Side-chain replacements in a minibinder against a polyketide cyclase

The target is a polyketide cyclase from Alphaproteobacteria.

Target sequence: MRMTLAAALVFAALGSPALASDQETVRAFYTDVLTDPAGTTEERYYELFSPDVVSIPAPPGGEGAQGMLNTIAFLGQVVPDLVWEPQEIIDLDDGRFVVRSLFRGTPVGPFFGVDPATGKSFEAMSIDILTVENGRIVLTYHLEDWTSVVAQLTAE

Starting binder sequence: RRRFDFDFADFSGFDFKNFKEPKTPEEAEAMLREMLERLKSMGDDDEDRQTLLRALFFLSMILYYLSQ

Folding the sequences together gives this model.
Amino acid sequence: MRMTLAAALVFAALGSPALASDQETVRAFYTDVLTDPAGTTEERYYELFSPDVVSIPAPPGGEGAQGMLNTIAFLGQVVPDLVWEPQEIIDLDDGRFVVRSLFRGTPVGPFFGVDPATGKSFEAMSIDILTVENGRIVLTYHLEDWTSVVAQLTAE
Amino acid sequence: RRRFDFDFADFSGFDFKNFKEPKTPEEAEAMLREMLERLKSMGDDDEDRQTLLRALFFLSMILYYLSQ
């Protein structure tokens, strides 16, 4: 009868298949937070990000996690159709990931001060370097081609 | 009611000794127009470009919340 308890413990350990890989966490930043930003919840955000996350440069909405959440809330209001699509996710095998993305949208409010009445859309590239620790993003280096975004929104 | 946590002291593309955060939508719109014109006149290698783009993004957030 002693094998019954050992078998139950093994089965219980194998019964937790829902753990996300670090690459799934990285991808979810783009699919669950940046894309459809009005749908982003603080609950989902903190599943992916450490509360102590650092972003470099600081987000436009302020430093850290609250700054990123403020920025996401703004994007949800002025670019509600925003899609941020990873093109390449490179695992550096030390907890860091390099992500090259395309992001696109059609502003419905002033974005970079550009009047949305023109109905113009943008598509541009971003590159991020993300550090994951204990299953959460703790550091982001990020660069977006905002020059291209403004050029597309202001083109005649 | 939303509040920004952004510190304008981090922007170098504007004269900070005369800079004041806009308090009305009209002030924010005027600043954004001026900064967009400056961006259009910049060369591709102007070191202030990235700072000005971040300021434009931030001021767009300010304008949106002032207009609520």
């Amino acid at each position: 009868m002693r094998m019954t308890l050992a078998a139950a413990l093994v089965f219980a350990a194998l019964g937790s298949p829902a753990l996300a890989s670090d690459q799934e966490t990285v991808r979810a930043f783009y699919t669950d937070v940046l894309t459809d930003p009005a749908g982003t919840t603080e609950e989902r955000y903190y599943e992916l990000f450490s509360p102590d996350v650092v972003s470099i440069p600081a987000p436009p909405g302020g430093e850290g996690a609250q700054g990123m959440l403020n920025t996401i809330a703004f994007l949800g209001q002025v670019v509600p159709d925003l899609v941020w699509e990873p093109q390449e996710i490179i695992d550096l095998d030390d907890g860091r990931f390099v992500v090259r993305s395309l992001f696109r949208g059609t502003p419905v409010g002033p974005f970079f001060g550009v009047d949305p009445a023109t109905g113009k859309s943008f598509e541009a590239m971003s590159i991020d370097i993300l550090t994951v620790e204990n299953g959460r993003i703790v550091l982001t280096y990020h660069l977006e081609d905002w020059t291209s975004v403004v050029a597309q929104l202001t083109a005649e | 009611r939303r509040r920004f946590d952004f510190d304008f002291a981090d922007f170098s593309g504007f004269d900070f000794k005369n800079f004041k955060e806009p308090k009305t939508p009209e002030e924010a719109e005027a600043m954004l127009r001026e900064m967009l014109e400056r961006l259009k006149s910049m060369g591709d290698d102007d070191e202030d470009r990235q700072t000005l783009l971040r300021a434009l993004f931030f001021l767009s957030m300010i304008l949106y919340y002032l207009s609520q």

All structures and outcomes here are computed predictions, and none rests on a measured affinity.

The first design makes the replacement D5->L in a binder loop, which seems not to matter for predicted binding. The aspartate only grazes target G61 and G62, and the leucine grazes just G61. Elsewhere, binder Y64 loses its contact with target V78. Position 5 probably lies too far out for a hydrophobic side chain to bury much surface. The starting binder remains the reference, the best design so far and the one on which each new replacement is made.

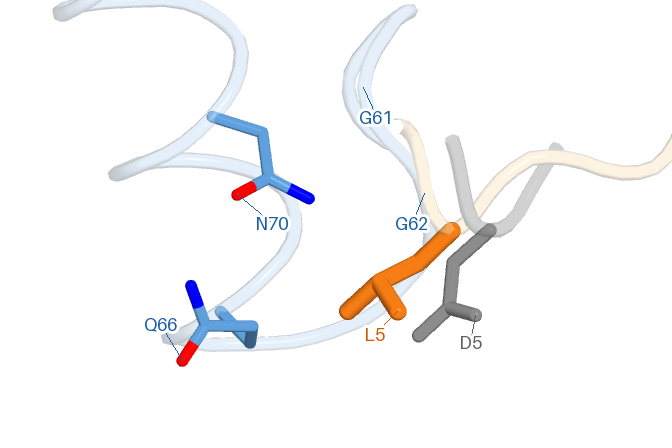
D5->L near target G61, G62, Q66 and N70, with the old side chain in gray, the new one in orange and target residues in blue. Only one of the repeated predictions is pictured each time, with dashes for its possible hydrogen bonds; the text counts only contacts that most of the models share.

If the binder takes on Y65->Q in helix 2, its engagement with the target is predicted to be preserved. The tyrosine brushes target N70, A73 and F74, while the glutamine makes no lasting contact. Such light contact apparently contributes little, and the reference is unchanged.

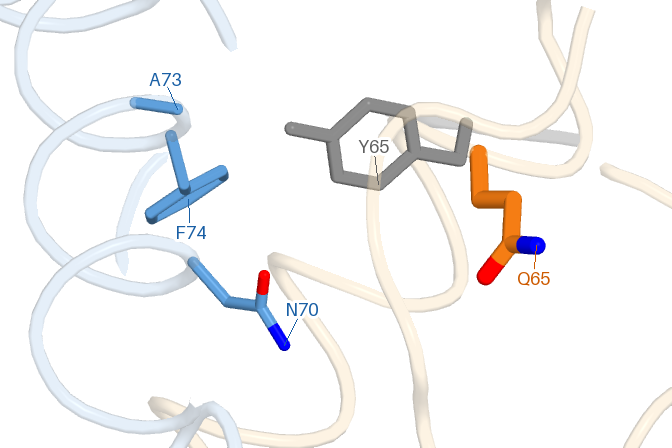
Y65->Q beside target N70, A73 and F74.

For predicted binding, L39->Y in helix 1 is beneficial. Both side chains rest against target V150, and the differences appear elsewhere. Binder Q50 gains a hydrogen bond to target T147, and binder S60 shifts its packing from target F111 to F74. Binder F57 loses target L75, and binder Y64 loses its hydrogen bond to target Q77. The larger ring may cover the valine better or seat the helices a little differently, though this mix of gains and losses points to no single cause. This design becomes the reference.

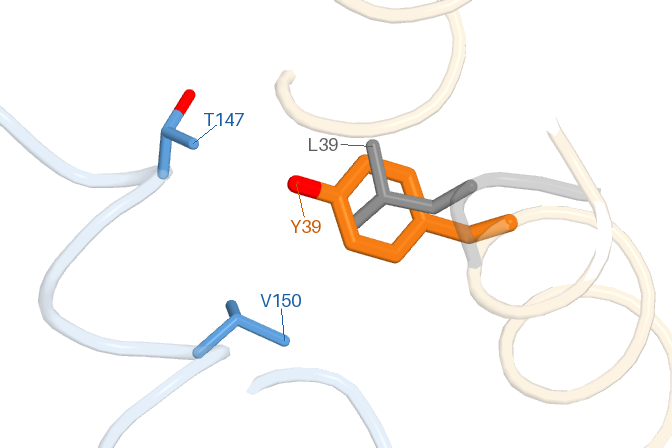
L39->Y with target T147 and V150.

Next comes N18->E, in a binder loop, and the computed call is neutral. Neither residue holds a contact with the target, so the added negative charge presumably has nothing there to attract or repel. The reference keeps N18.

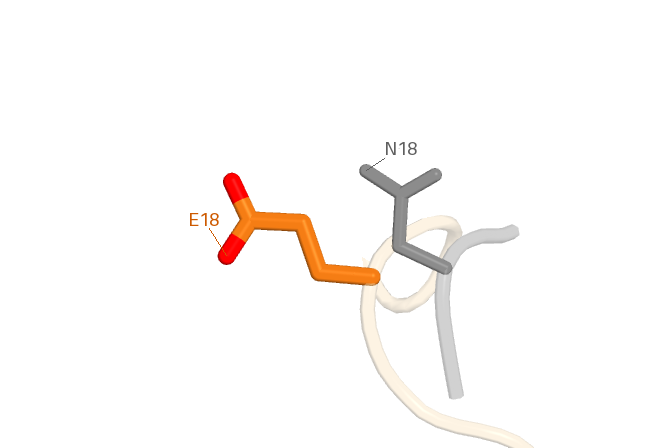
N18->E, with no target residue near enough to be drawn.

Versus the reference, the L36->I design is predicted to be the weaker binder. From helix 1, the leucine lies against target G113 and V114. The isoleucine keeps these partners and also reaches target T154, so lost contacts do not explain the result. Isoleucine branches closer to the backbone and is somewhat less suited to a helix, which may spoil the fit against this target loop. L36 stays.

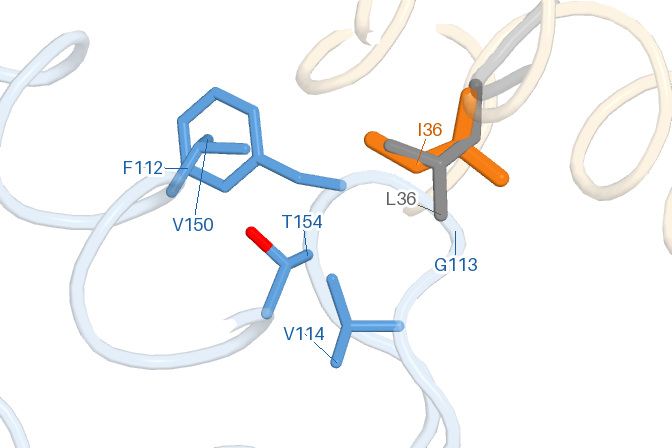
L36->I among target F112, G113, V114, V150 and T154.

The replacement Y65->W seems to make no difference to modelled binding. In the current reference, binder Y65 donates a hydrogen bond to the backbone of target N70. Tryptophan loses that bond and, despite its size, settles on no other part of the target. The bond may be worth little because water can satisfy the same groups at the edge of an interface. The tyrosine is retained.

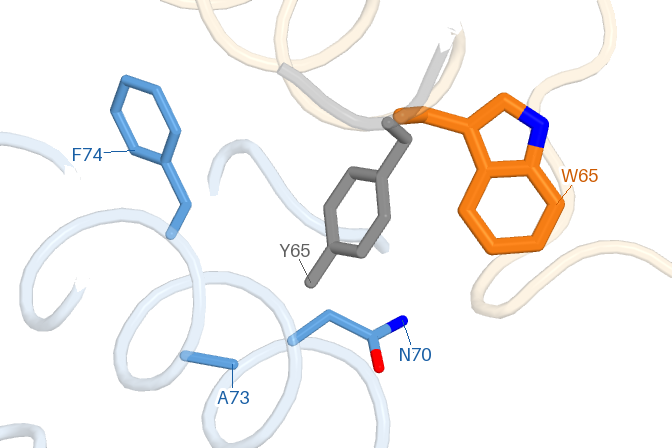
Y65->W near target N70, A73 and F74.

With Y65->Q, now made on the binder carrying Y39, engagement is again expected to be preserved. The hydrogen bond to the target N70 backbone disappears, and the glutamine finds no stable partner. Binder D5 also comes near the like charge of target E63, with no evident net penalty. Position 65 appears to tolerate quite different side chains, and the reference stands.

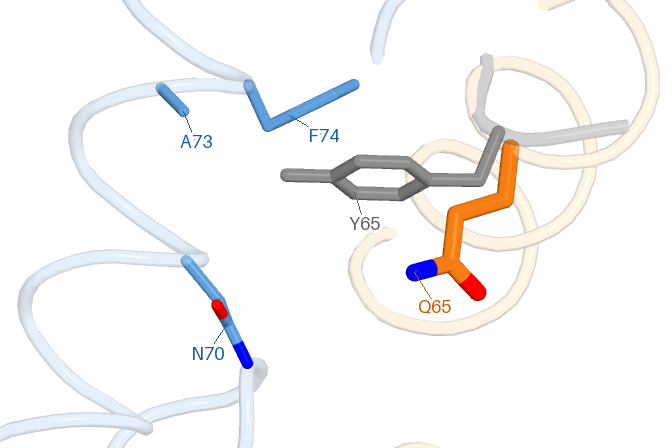
Y65->Q on the Y39 binder, with target N70, A73 and F74.

For binding to the target, M61->S in helix 2 is predicted to be very harmful. The methionine stretches across target P60, G61, T71 and F74, whereas the serine reaches only F74. Binder F57 also loses target T71, and new contacts from binder Y64 to target A73 and from binder Y65 to target N70 do not compensate. A short polar side chain probably leaves a largely nonpolar space unfilled between the target's loop and helix. The serine is not carried forward.

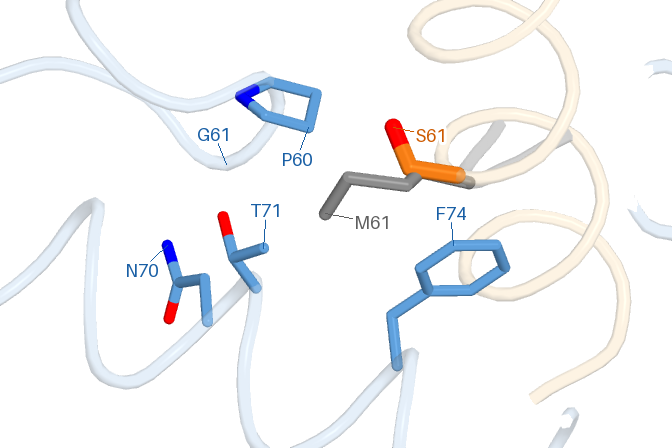
M61->S facing target P60, G61, N70, T71 and F74.

When Y64->H in helix 2 is evaluated, the prediction is neutral. Histidine lies against target F74 and Q77, just as tyrosine does. A smaller, more polar ring seems able to supply the flat surface used here. The reference keeps Y64.

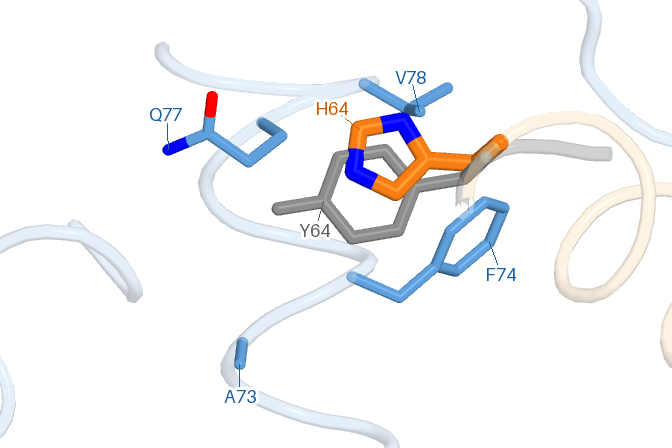
Y64->H alongside target A73, F74, Q77 and V78.

Compared with the reference, the L53->F design is expected to bind far more weakly. The leucine, in helix 2, nestles among target F112, W146, T147 and V150. With phenylalanine the binder cannot be placed reliably on the target, so there are no new contacts to interpret. A plausible inference is that this mostly hydrophobic pocket fits leucine closely and has no room for a rigid ring. L53 is retained.

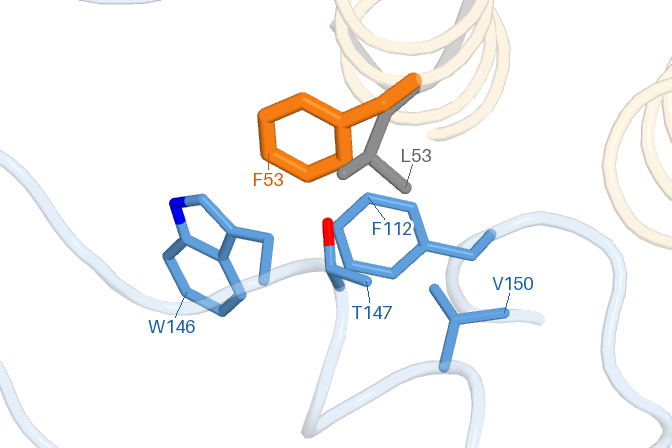
L53->F with target F112, W146, T147 and V150.

The replacement M61->F seems to help predicted binding. Phenylalanine keeps the methionine's contacts with target P60, G61 and F74, and meets target N70 in place of T71. Nearby, binder Y64 gains target A73, while binder F57 loses target T71. An aromatic ring suits a surface of proline, glycine and phenylalanine, and it has less flexibility to give up than methionine. Together with the serine result, this suggests that position 61 rewards hydrophobic bulk. The design, carrying Y39 and F61, becomes the reference.

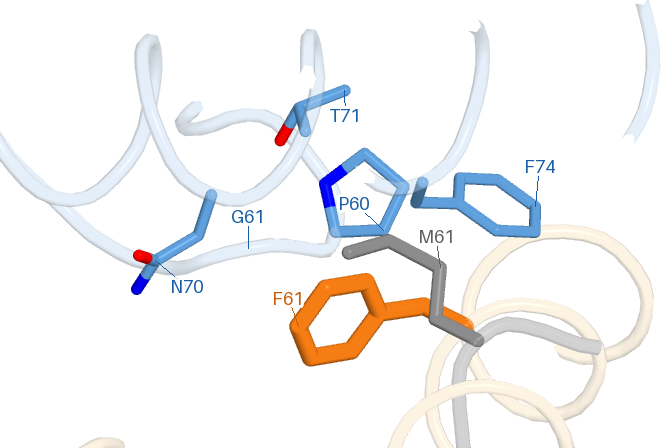
M61->F facing target P60, G61, N70, T71 and F74.

If the binder takes on G43->P, in the loop between its helices, its modelled engagement stays about the same. Neither residue is in sustained contact with the target. Proline restricts the backbone much more than glycine does, but any stiffening seems to have little effect on the interface. G43 remains.

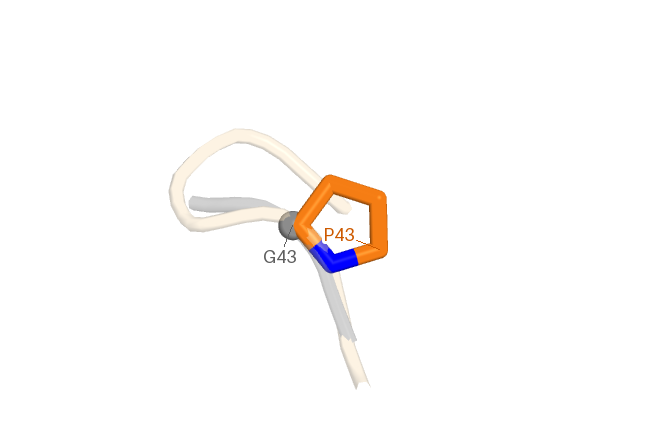
G43->P, with no target residue within drawing range.

For predicted binding, Y39->E is harmful. The tyrosine sits against target V150, which the glutamate only skims. Binder L36 loses target T154, binder L53 loses target F112 and binder Y64 loses target A73, although binder K40 picks up target T154. A carboxylate is a poor partner for valine, and the scattered losses suggest that the interface loosens beyond the replaced residue. The reference keeps Y39.

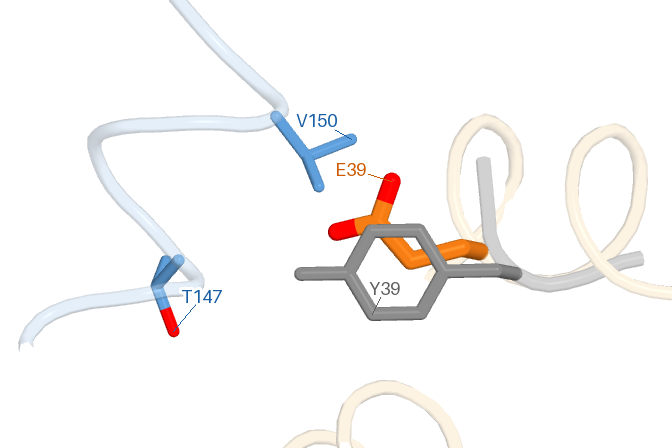
Y39->E near target T147 and V150.

For L63->A in helix 2, the computed verdict is neutral. The leucine leans on target P110, which the alanine hardly reaches. Meanwhile binder E29 comes against target P110, and binder L32 against target F112. Either the leucine's contact is minor or these new ones make up for it, and this design cannot separate the two. L63 stays.

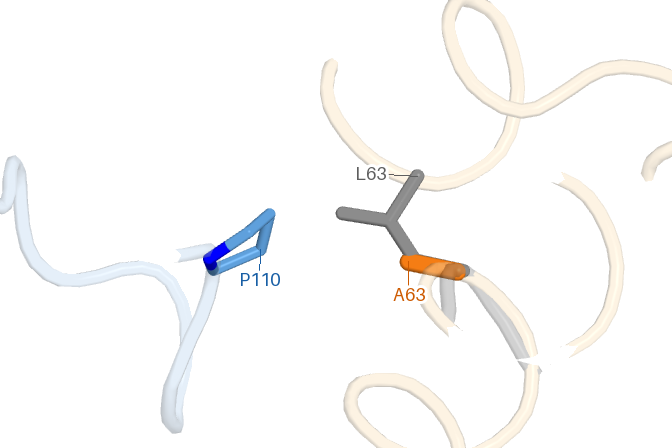
L63->A beside target P110.

Versus the reference, the S60->M design is predicted to be a much weaker binder. The serine, in helix 2, touches target F74 and forms a hydrogen bond to the backbone of target F112. Methionine contacts target F74, F111 and F112 but loses that bond, and binder F57 loses target F74 and F111. The long side chain probably crowds a place where the two proteins approach closely, and it may leave a buried backbone group without a partner. S60 is retained.

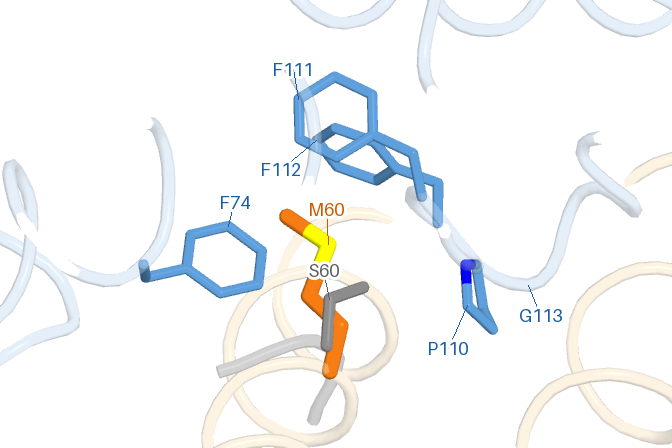
S60->M among target F74, P110, F111, F112 and G113.

The replacement F57->L in helix 2 seems not to matter for computed binding. Leucine keeps the ring's contacts with target P60, F112 and W146 and gives up those with target F74 and F111. A smaller hydrophobic residue apparently suffices. Position 57 loses the same partners in the S60->M design, so the large penalty there more likely comes from crowding or the missing hydrogen bond. The reference keeps F57.

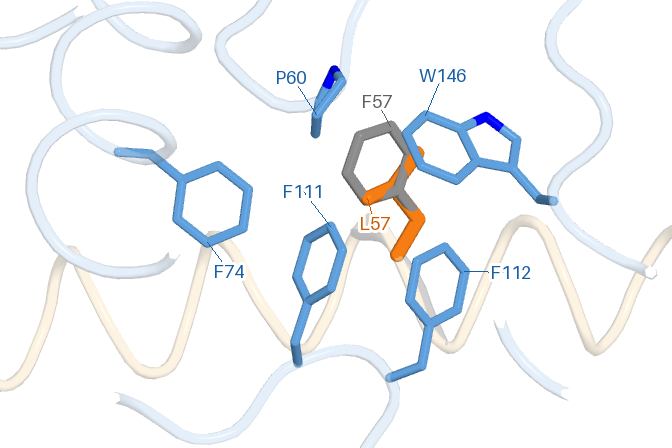
F57->L with target P60, F74, F111, F112 and W146.

If the binder takes on Y39->R, its engagement with the target is expected to be impaired. Arginine only brushes target T147 and V150, where tyrosine lies firmly on the valine. Binder K40 gains a contact with target T154 and binder Q68 a hydrogen bond to target Q77, without making up the difference. Since both charges fare worse at position 39, the likely cause is lost nonpolar packing rather than the sign of the charge. Y39 stays.

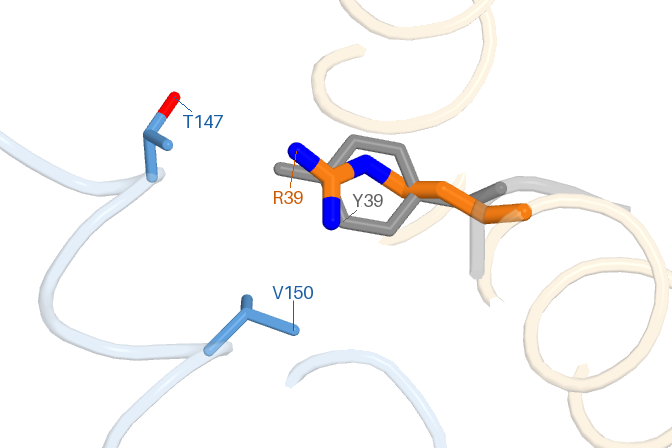
Y39->R near target T147 and V150.

The best design overall carries L39->Y and M61->F. It is predicted to bind far better than the starting binder, and its interface is modelled with confidence.

Final binder sequence: RRRFDFDFADFSGFDFKNFKEPKTPEEAEAMLREMLERYKSMGDDDEDRQTLLRALFFLSFILYYLSQ

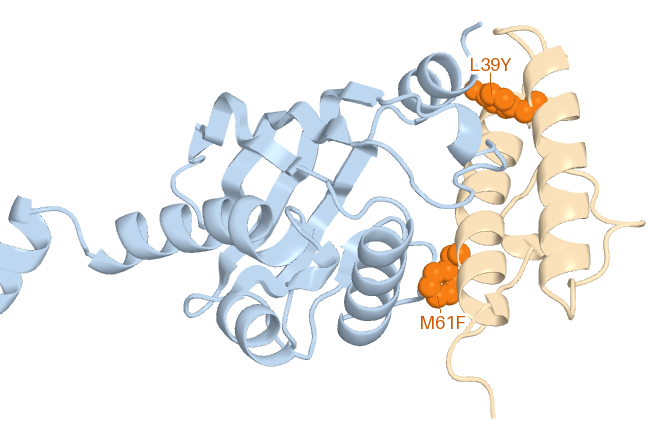
The whole final complex, with the target in pale blue, the binder in pale orange and the changed side chains, Y39 and F61, as orange spheres.

The predictions favor a binder that lays a mostly hydrophobic helix across target F74, F111, F112 and W146, supported by another helix near target G113, V114 and V150. Binder positions 53, 60 and 61 appear to carry the most weight. Position 53 favors leucine in the pocket by target W146, position 60 a small serine that can bond to the target F112 backbone, and position 61 a large hydrophobic residue against target P60, G61 and F74, with phenylalanine the best of those tried. On helix 1, tyrosine is preferred at 39, against target V150, and leucine at 36.

There is more freedom at binder position 57, which accepts phenylalanine or leucine, and at 64, which accepts tyrosine or histidine. The replacements tried at 63, 65 and loop positions 5, 18 and 43 make little difference. The predictions argue against a charge at 39, isoleucine at 36, an aromatic ring at 53, a long side chain at 60 and a small polar one at 61.